Interviewer: The target is the TIR-like domain of the bacterial Thoeris protein ThsB: MRKVFVSYYHGDQQEVNKFVNDFSDVCIFKTVGVKEGDFTFDSNNPQYIMRKIREDKLEDSTVTIVLVGSCTHSRRYVDWEVKASLQCGQSLPNGLIAINLPYMGSKGLLPPRVEENISKNSNKQDTGYARYYTYPSSNEQLEAWIEDAYNARTQRAHLIKNTNVMMKYNSRCKTHNKTH

The starting design is a 69-residue minibinder: QSPVERELDRLEADANRVIAEMRRKDAQRGVAAAQAQRDAESLKRQLQSLDRQFDRAKAERRRLRRAAQ

Backbone model:
Amino acid sequence: MRKVFVSYYHGDQQEVNKFVNDFSDVCIFKTVGVKEGDFTFDSNNPQYIMRKIREDKLEDSTVTIVLVGSCTHSRRYVDWEVKASLQCGQSLPNGLIAINLPYMGSKGLLPPRVEENISKNSNKQDTGYARYYTYPSSNEQLEAWIEDAYNARTQRAHLIKNTNVMMKYNSRCKTHNKTH
Amino acid sequence: QSPVERELDRLEADANRVIAEMRRKDAQRGVAAAQAQRDAESLKRQLQSLDRQFDRAKAERRRLRRAAQ
């Protein structure tokens, strides 16, 4: 079974717990991410933060799933976890998937670092490093998505874009038009 | 720095070099497409090898850390 790190907004905790329970037979989930107090920009440089996120949070995971809720795009710790996922650091980069939580329907607002890795050609075929899906309809579907993301690490790593400035602060949640 | 930590640093540098070369080959489209395809497949195999080497080095580091407890 693949080891999968789950990046999410804490306000979605109940939906994330349901996701992990629903798909517990597909992979080994790692859900402990960056928490308030782990780091500060004033005390820690970005290279140190990225190394520690790989060592202490991503660990031996090979795929990162971002579970997209209404304000996930505004969260700096999601940005940091994705940034660490997309660089070499004691391993190849992780595969990257974004999945809408059920209440989001078919589309949401992606974290900027996830969005820079989503692209499609004129035939609607994916051309970027990451993939963006609605909520899985079966274990087999999620397993196939995870396997594709795992293979991306060796097959299409050159497509990775990791160029957005690391978010120093949470941004305004565009869905609720406020900063949480 | 331990020998295994130096190995992990070397593997990281090698992985970054291979990914950079993949970008360069991907940008070289045109009349040499068949050669570019063969080169790209070779580089993908190199990344798969580096992935396995990372796994072995990290397993060794875990063993050494446990032995030092």
């Amino acid at each position: 079974m693949r080891k999968v790190f789950v990046s999410y907004y804490h306000g979605d905790q109940q939906e994330v717990n349901k996701f992990v329970n629903d798909f517990s037979d597909v992979c080994i989930f790692k859900t402990v991410g960056v928490k308030e107090g782990d780091f500060t920009f004033d005390s820690n440089n970005p290279q140190y933060i990225m190394r520690k996120i790989r060592e202490d949070k991503l660990e031996d995971s090979t795929v990162t799933i971002v579970l997209v809720g209404s304000c996930t795009h505004s969260r700096r710790y999601v940005d940091w976890e994705v940034k660490a996922s997309l660089q070499c650091g004691q391993s190849l980069p992780n595969g990257l998937i974004a999945i809408n939580l059920p209440y989001m329907g078919s589309k949401g607002l992606l974290p900027p670092r996830v969005e820079e890795n989503i692209s499609k050609n004129s035939n609607k075929q994916d051309t970027g490093y990451a993939r963006y899906y609605t909520y899985p309809s079966s274990n087999e579907q999620l397993e196939a998505w995870i396997e594709d993301a795992y293979n991306a690490r060796t097959q299409r790593a050159h497509l990775i874009k990791n160029t957005n400035v690391m978010m120093k602060y949470n941004s305004r949640c565009k869905t609720h038009n406020k900063t949480h | 720095q331990s020998p295994v930590e130096r190995e992990l640093d070397r593997l990281e540098a090698d992985a970054n070099r291979v990914i950079a070369e993949m970008r360069r080959k991907d940008a070289q489209r045109g009349v040499a497409a068949a050669q570019a395809q063969r080169d790209a497949e070779s580089l993908k195999r190199q990344l798969q090898s580096l992935d396995r080497q990372f796994d072995r080095a990290k397993a060794e580091r875990r063993r050494l850390r446990r032995a030092a407890q």

How does it sit?

Designer: Two helices lie against the target. The first runs from the target's C88 past P93 and A157 to H158 and I160. The second covers the target's loop at Q90 to L92 and its helical stretch from R153 to Q155. Every structure and binding outcome here is a prediction, untested by experiment.

Interviewer: What happens with N16->Q + D26->N in the binder?

Designer: N16 rests against the target's C88, and D26 against its H158. Computed binding goes down, and the mutant has no reliable placement. Either the longer amide or the lost charge could be responsible.

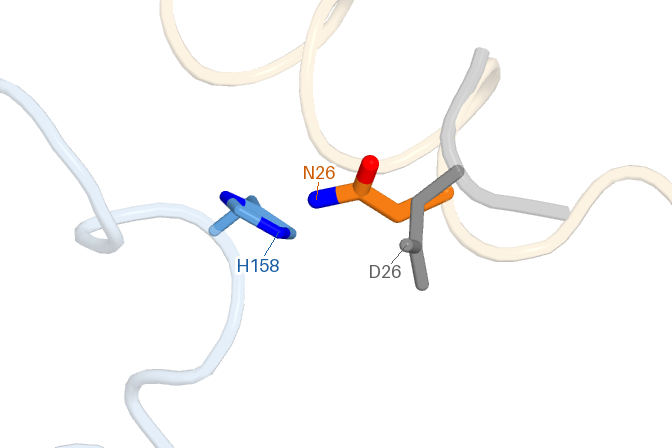
D26->N overlaid on the earlier pose beside the target's H158, with the old side chain gray, the new one orange and target residues blue. Only one of the repeated predictions is pictured each time, with dashes for its possible hydrogen bonds; the text goes by what most predictions agree on, which may be fewer bonds.

Interviewer: And I19->L + F54->Y?

Designer: I19 contacts the target's P93 and A157, while F54 lies against its Q90 and S91. The pair is predicted to impair binding, leaving the pose uncertain. These spots may be sensitive to shifted branching or an added hydroxyl.

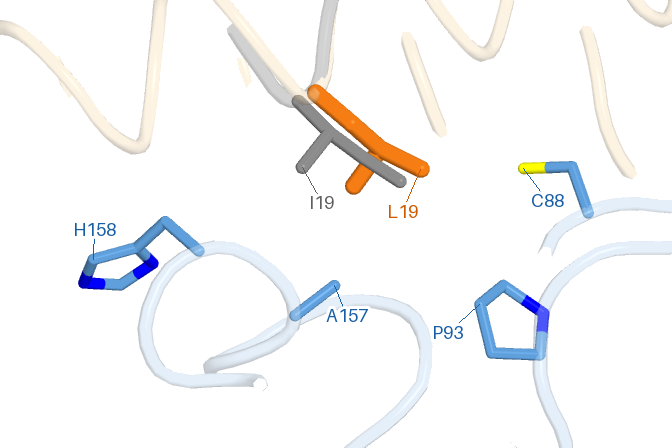
I19->L overlaid on the earlier pose, with the target's C88, P93, A157 and H158.

Interviewer: What about D26->A alone?

Designer: This removes the carboxylate beside the target's H158. It is computed to be unfavorable, with no dependable pose. A polar neighbor may suit that histidine better than a methyl group.

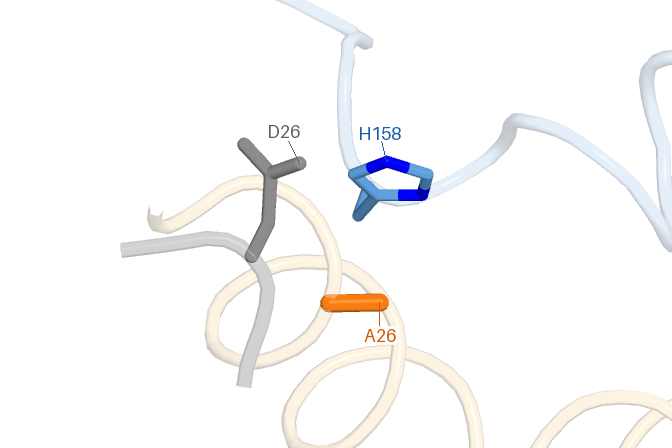
D26->A overlaid on the earlier pose, with the target's H158.

Interviewer: How does E12->V + F54->M fare?

Designer: E12 leans on the target's C88, and F54 on its Q90 and S91. The mutant is less likely to bind, by the model, and its position is unresolved. Valine's poor fit in helices or the loss of the flat ring might matter.

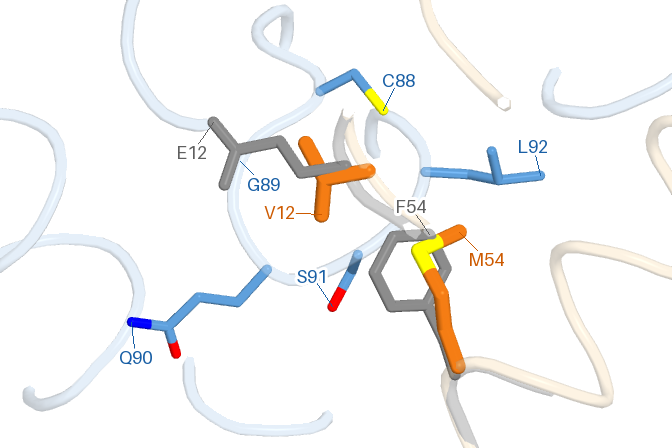
E12->V + F54->M, with the target's C88, G89, Q90, S91 and L92.

Interviewer: And L8->T?

Designer: L8 only grazes the target's Q90. The edit is predicted to destabilize the complex, and no trustworthy pose emerges. So faint a contact explains little, though threonine may weaken the helix.

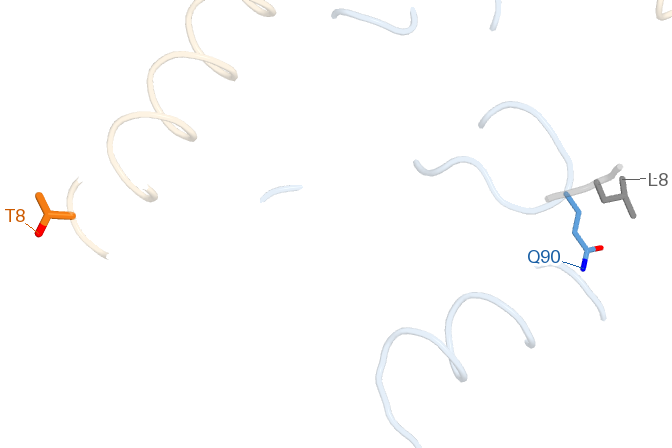
L8->T overlaid on the earlier pose, with the target's Q90.

Interviewer: What comes of L43->F + A68->Q?

Designer: Both sit in the second helix, without persistent target contact. Computed binding goes up sharply, making this the running best. Neither new residue holds onto the target, although I19 now also reaches the target's H158. An indirect effect on how the helices sit is possible, but neither edit can be credited alone.

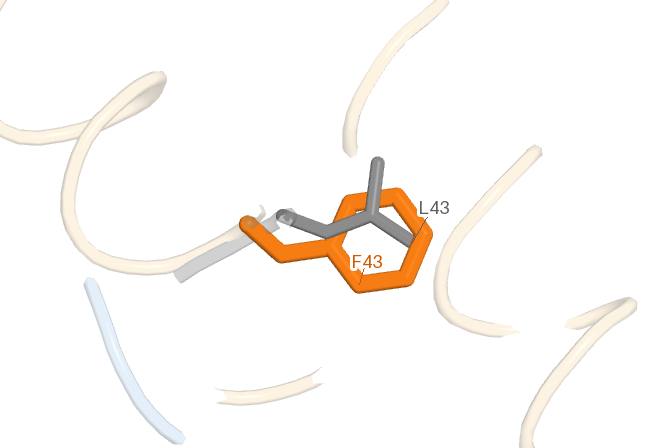
L43->F, with no target residue close enough to draw.

Interviewer: With those carried forward, what does D51->N do?

Designer: D51 touches the target's L92 and forms a salt bridge with its R153. The edit is predicted to impair binding. Asparagine keeps the L92 contact but offers R153 only a hydrogen bond, and the binder's K44 loses the target's Q155. Since the shape hardly changes, the negative charge probably matters.

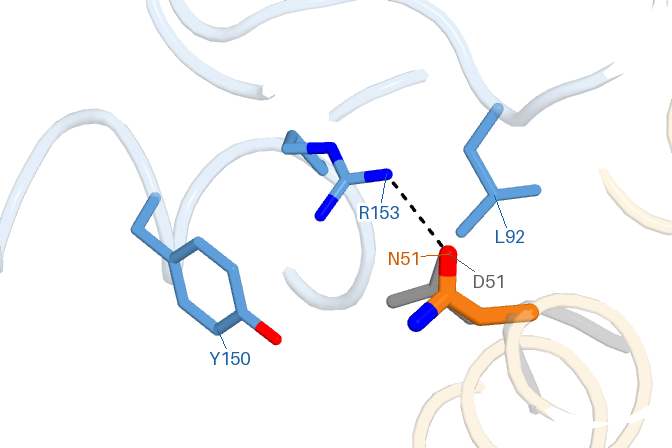
D51->N, with the target's L92, Y150 and R153.

Interviewer: What about E12->S + K58->T?

Designer: E12 meets the target's C88, while K58 lies along its Q90 and hydrogen-bonds to that backbone. Computed binding drops steeply. The binder shifts, with S12 now bonding to the Q90 backbone and T58 scarcely reaching that residue. Threonine seems too short for lysine's job, though the serine may share the blame.

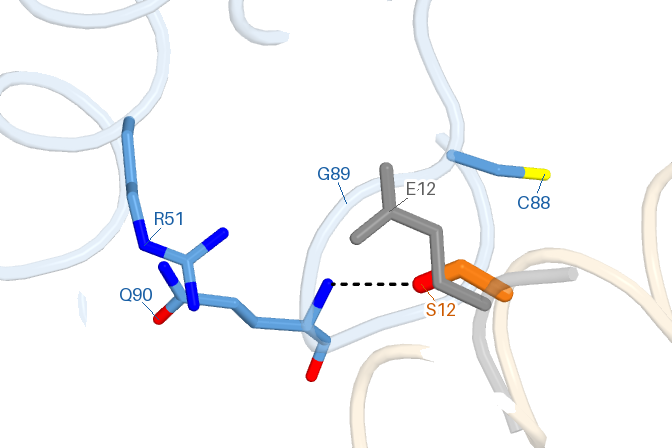
E12->S, with the target's R51, C88, G89 and Q90.

Interviewer: And E12->M + Q48->H?

Designer: The old side chains touch the target's C88 and T154, respectively. This mutant is far less likely to bind, by the model. M12 contacts both C88 and G89, and H48 retains T154, but the binder's K58 comes near the target's R54. That repulsion, or losing the glutamate's charge, may outweigh the added packing.

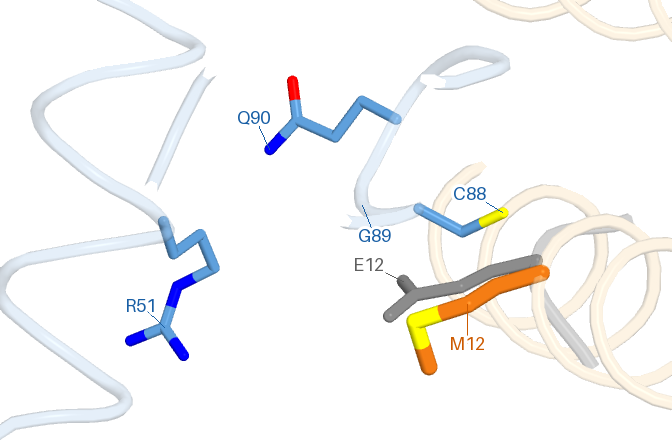
E12->M, with the target's R51, C88, G89 and Q90.

Interviewer: How about A15->I + D26->S?

Designer: A15 brushes the target's C88 and L92, and D26 adjoins its H158. Predicted binding is essentially unchanged, so the running best stays. I15 settles against both neighbors, while S26 nearly loses the histidine. A gain may offset a loss, or neither edit may matter much here.

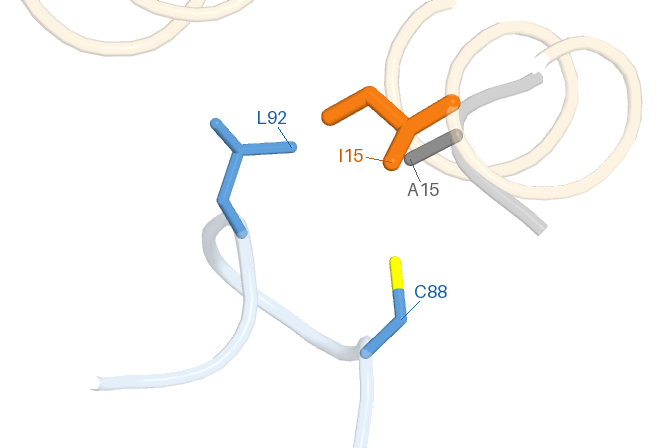
A15->I, with the target's C88 and L92.

Interviewer: What does R23->A + F54->Y give?

Designer: R23 lies against the target's H158 and hydrogen-bonds to the backbone there and at I160. F54 covers the target's Q90 and S91. The pair is predicted to destabilize the complex severely, with no credible placement. Alanine cannot make those side-chain bonds, but the tyrosine, present in an earlier setback, is also suspect.

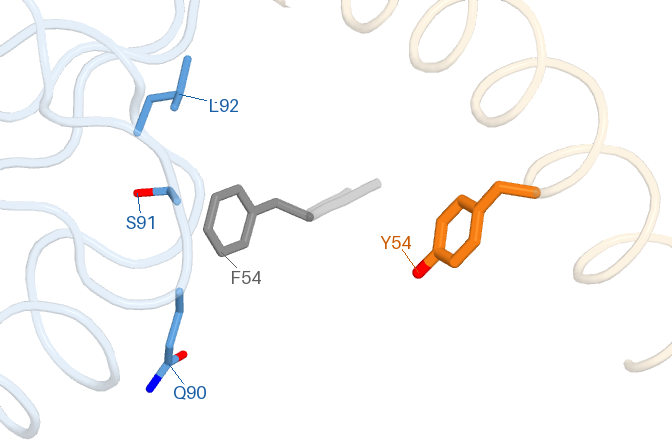
F54->Y overlaid on the earlier pose, with the target's Q90, S91 and L92.

Interviewer: And K58->R?

Designer: K58 supplies packing and a backbone hydrogen bond at the target's Q90. The edit is predicted to improve binding greatly, and it joins the running best. Arginine makes the same kinds of contact, so those alone don't explain the gain. Its longer reach and flat guanidinium group may give better bonding geometry.

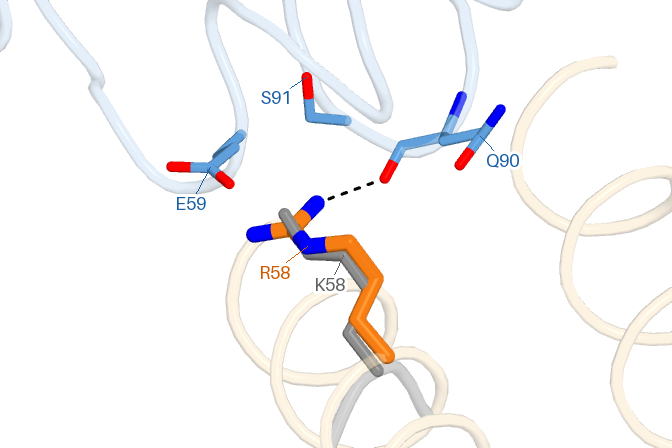
K58->R, with the target's E59, Q90 and S91.

Interviewer: From there, what about R23->V + L47->I?

Designer: R23 bonds to the backbone of the target's H158, and L47 nestles against its L92 and T154. The combination is computed to be strongly unfavorable, and the pose becomes uncertain. Valine forfeits the hydrogen bond, and both replacements branch near the backbone, which may hinder helical packing.

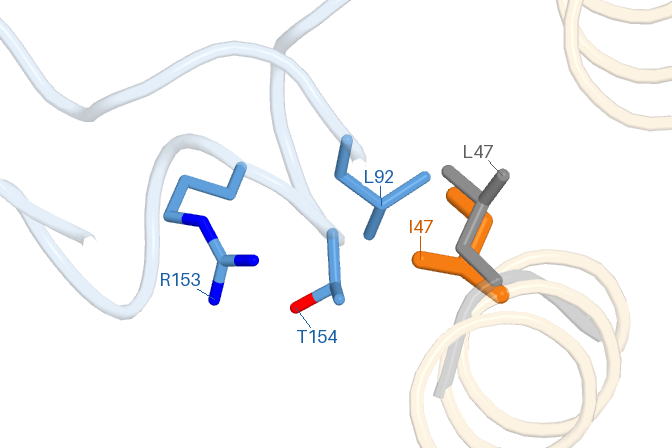
L47->I overlaid on the earlier pose, with the target's L92, R153 and T154.

Interviewer: What happens with R29->P?

Designer: R29 sits in the loop between the binder's helices, with no lasting target contact. The edit is predicted to stabilize the complex and is carried forward. Proline makes no steady contact either, so it may act by stiffening the turn.

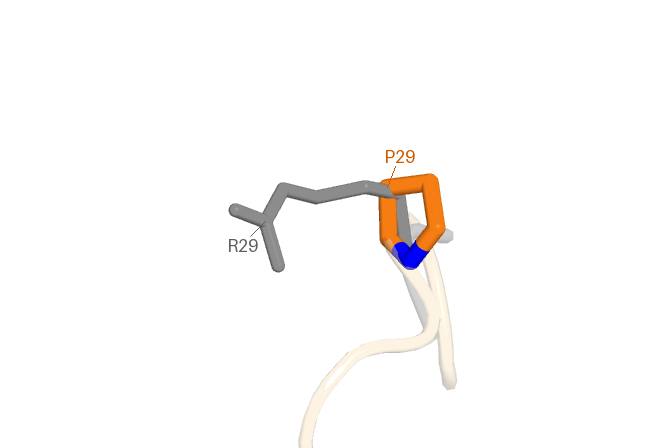
R29->P, with no target residue close enough to draw.

Interviewer: And A36->R + F43->A?

Designer: A36 has no regular target contact, and F43 now just skims the target's T154. Computed binding holds about level, so the running best stands. Neither replacement engages the target. The ring at 43 appears dispensable in this setting, despite arriving with a large predicted gain.

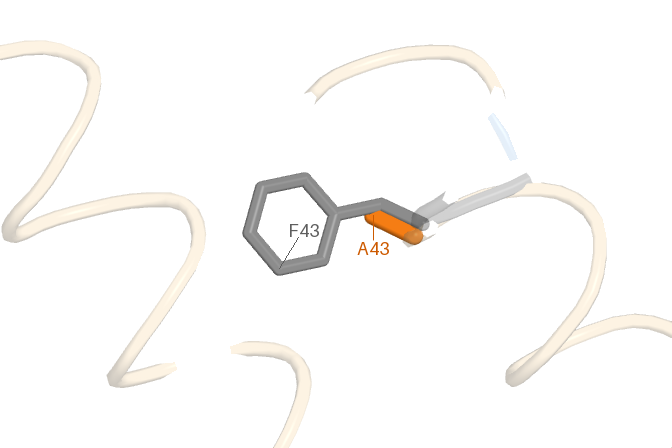
F43->A, with no target residue close enough to draw.

Interviewer: Which design comes out best overall?

Designer: The one carrying R29->P + L43->F + K58->R + A68->Q: QSPVERELDRLEADANRVIAEMRRKDAQPGVAAAQAQRDAESFKRQLQSLDRQFDRARAERRRLRRAQQ

Its interface is confidently modelled, and its predicted binding is far better than the starting design's.

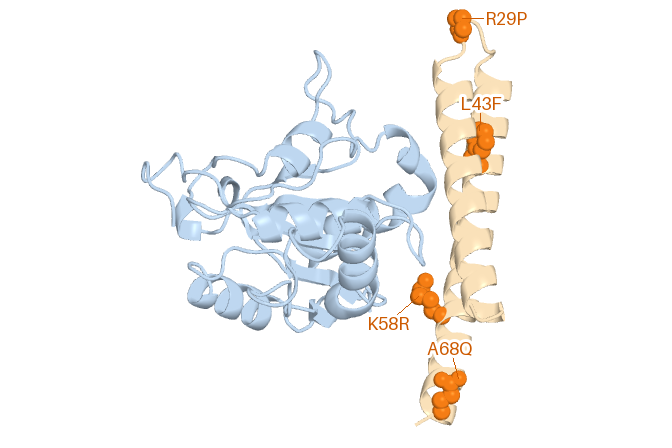
The final complex, with the target pale blue, the binder pale orange and side chains differing from the start as orange spheres.

Interviewer: So what does this target want from a binder?

Designer: The predictions most clearly favor an acid at binder position 51, facing the target's R153, and arginine at 58, bonding to its Q90 backbone. The binder's R61 also bonds to Q90 and pairs with the target's E55.

They favor keeping the binder's hydrophobic I19, L47 and F54 over the patch around the target's L92 and P93. At the edges, the binder's E12 and N16 meet the target's C88, while M22, R23 and D26 surround its H158. Most of these were changed only in pairs, and M22 never, so their individual importance is less certain. Away from the interface, proline suits the binder's loop at 29.

The predictions argue against neutralizing 51, threonine at 8 and alanine at 26. With the same caution about pairs, they also disfavor short side chains at 23 or 58, replacing E12 or F54, and bringing like charges together.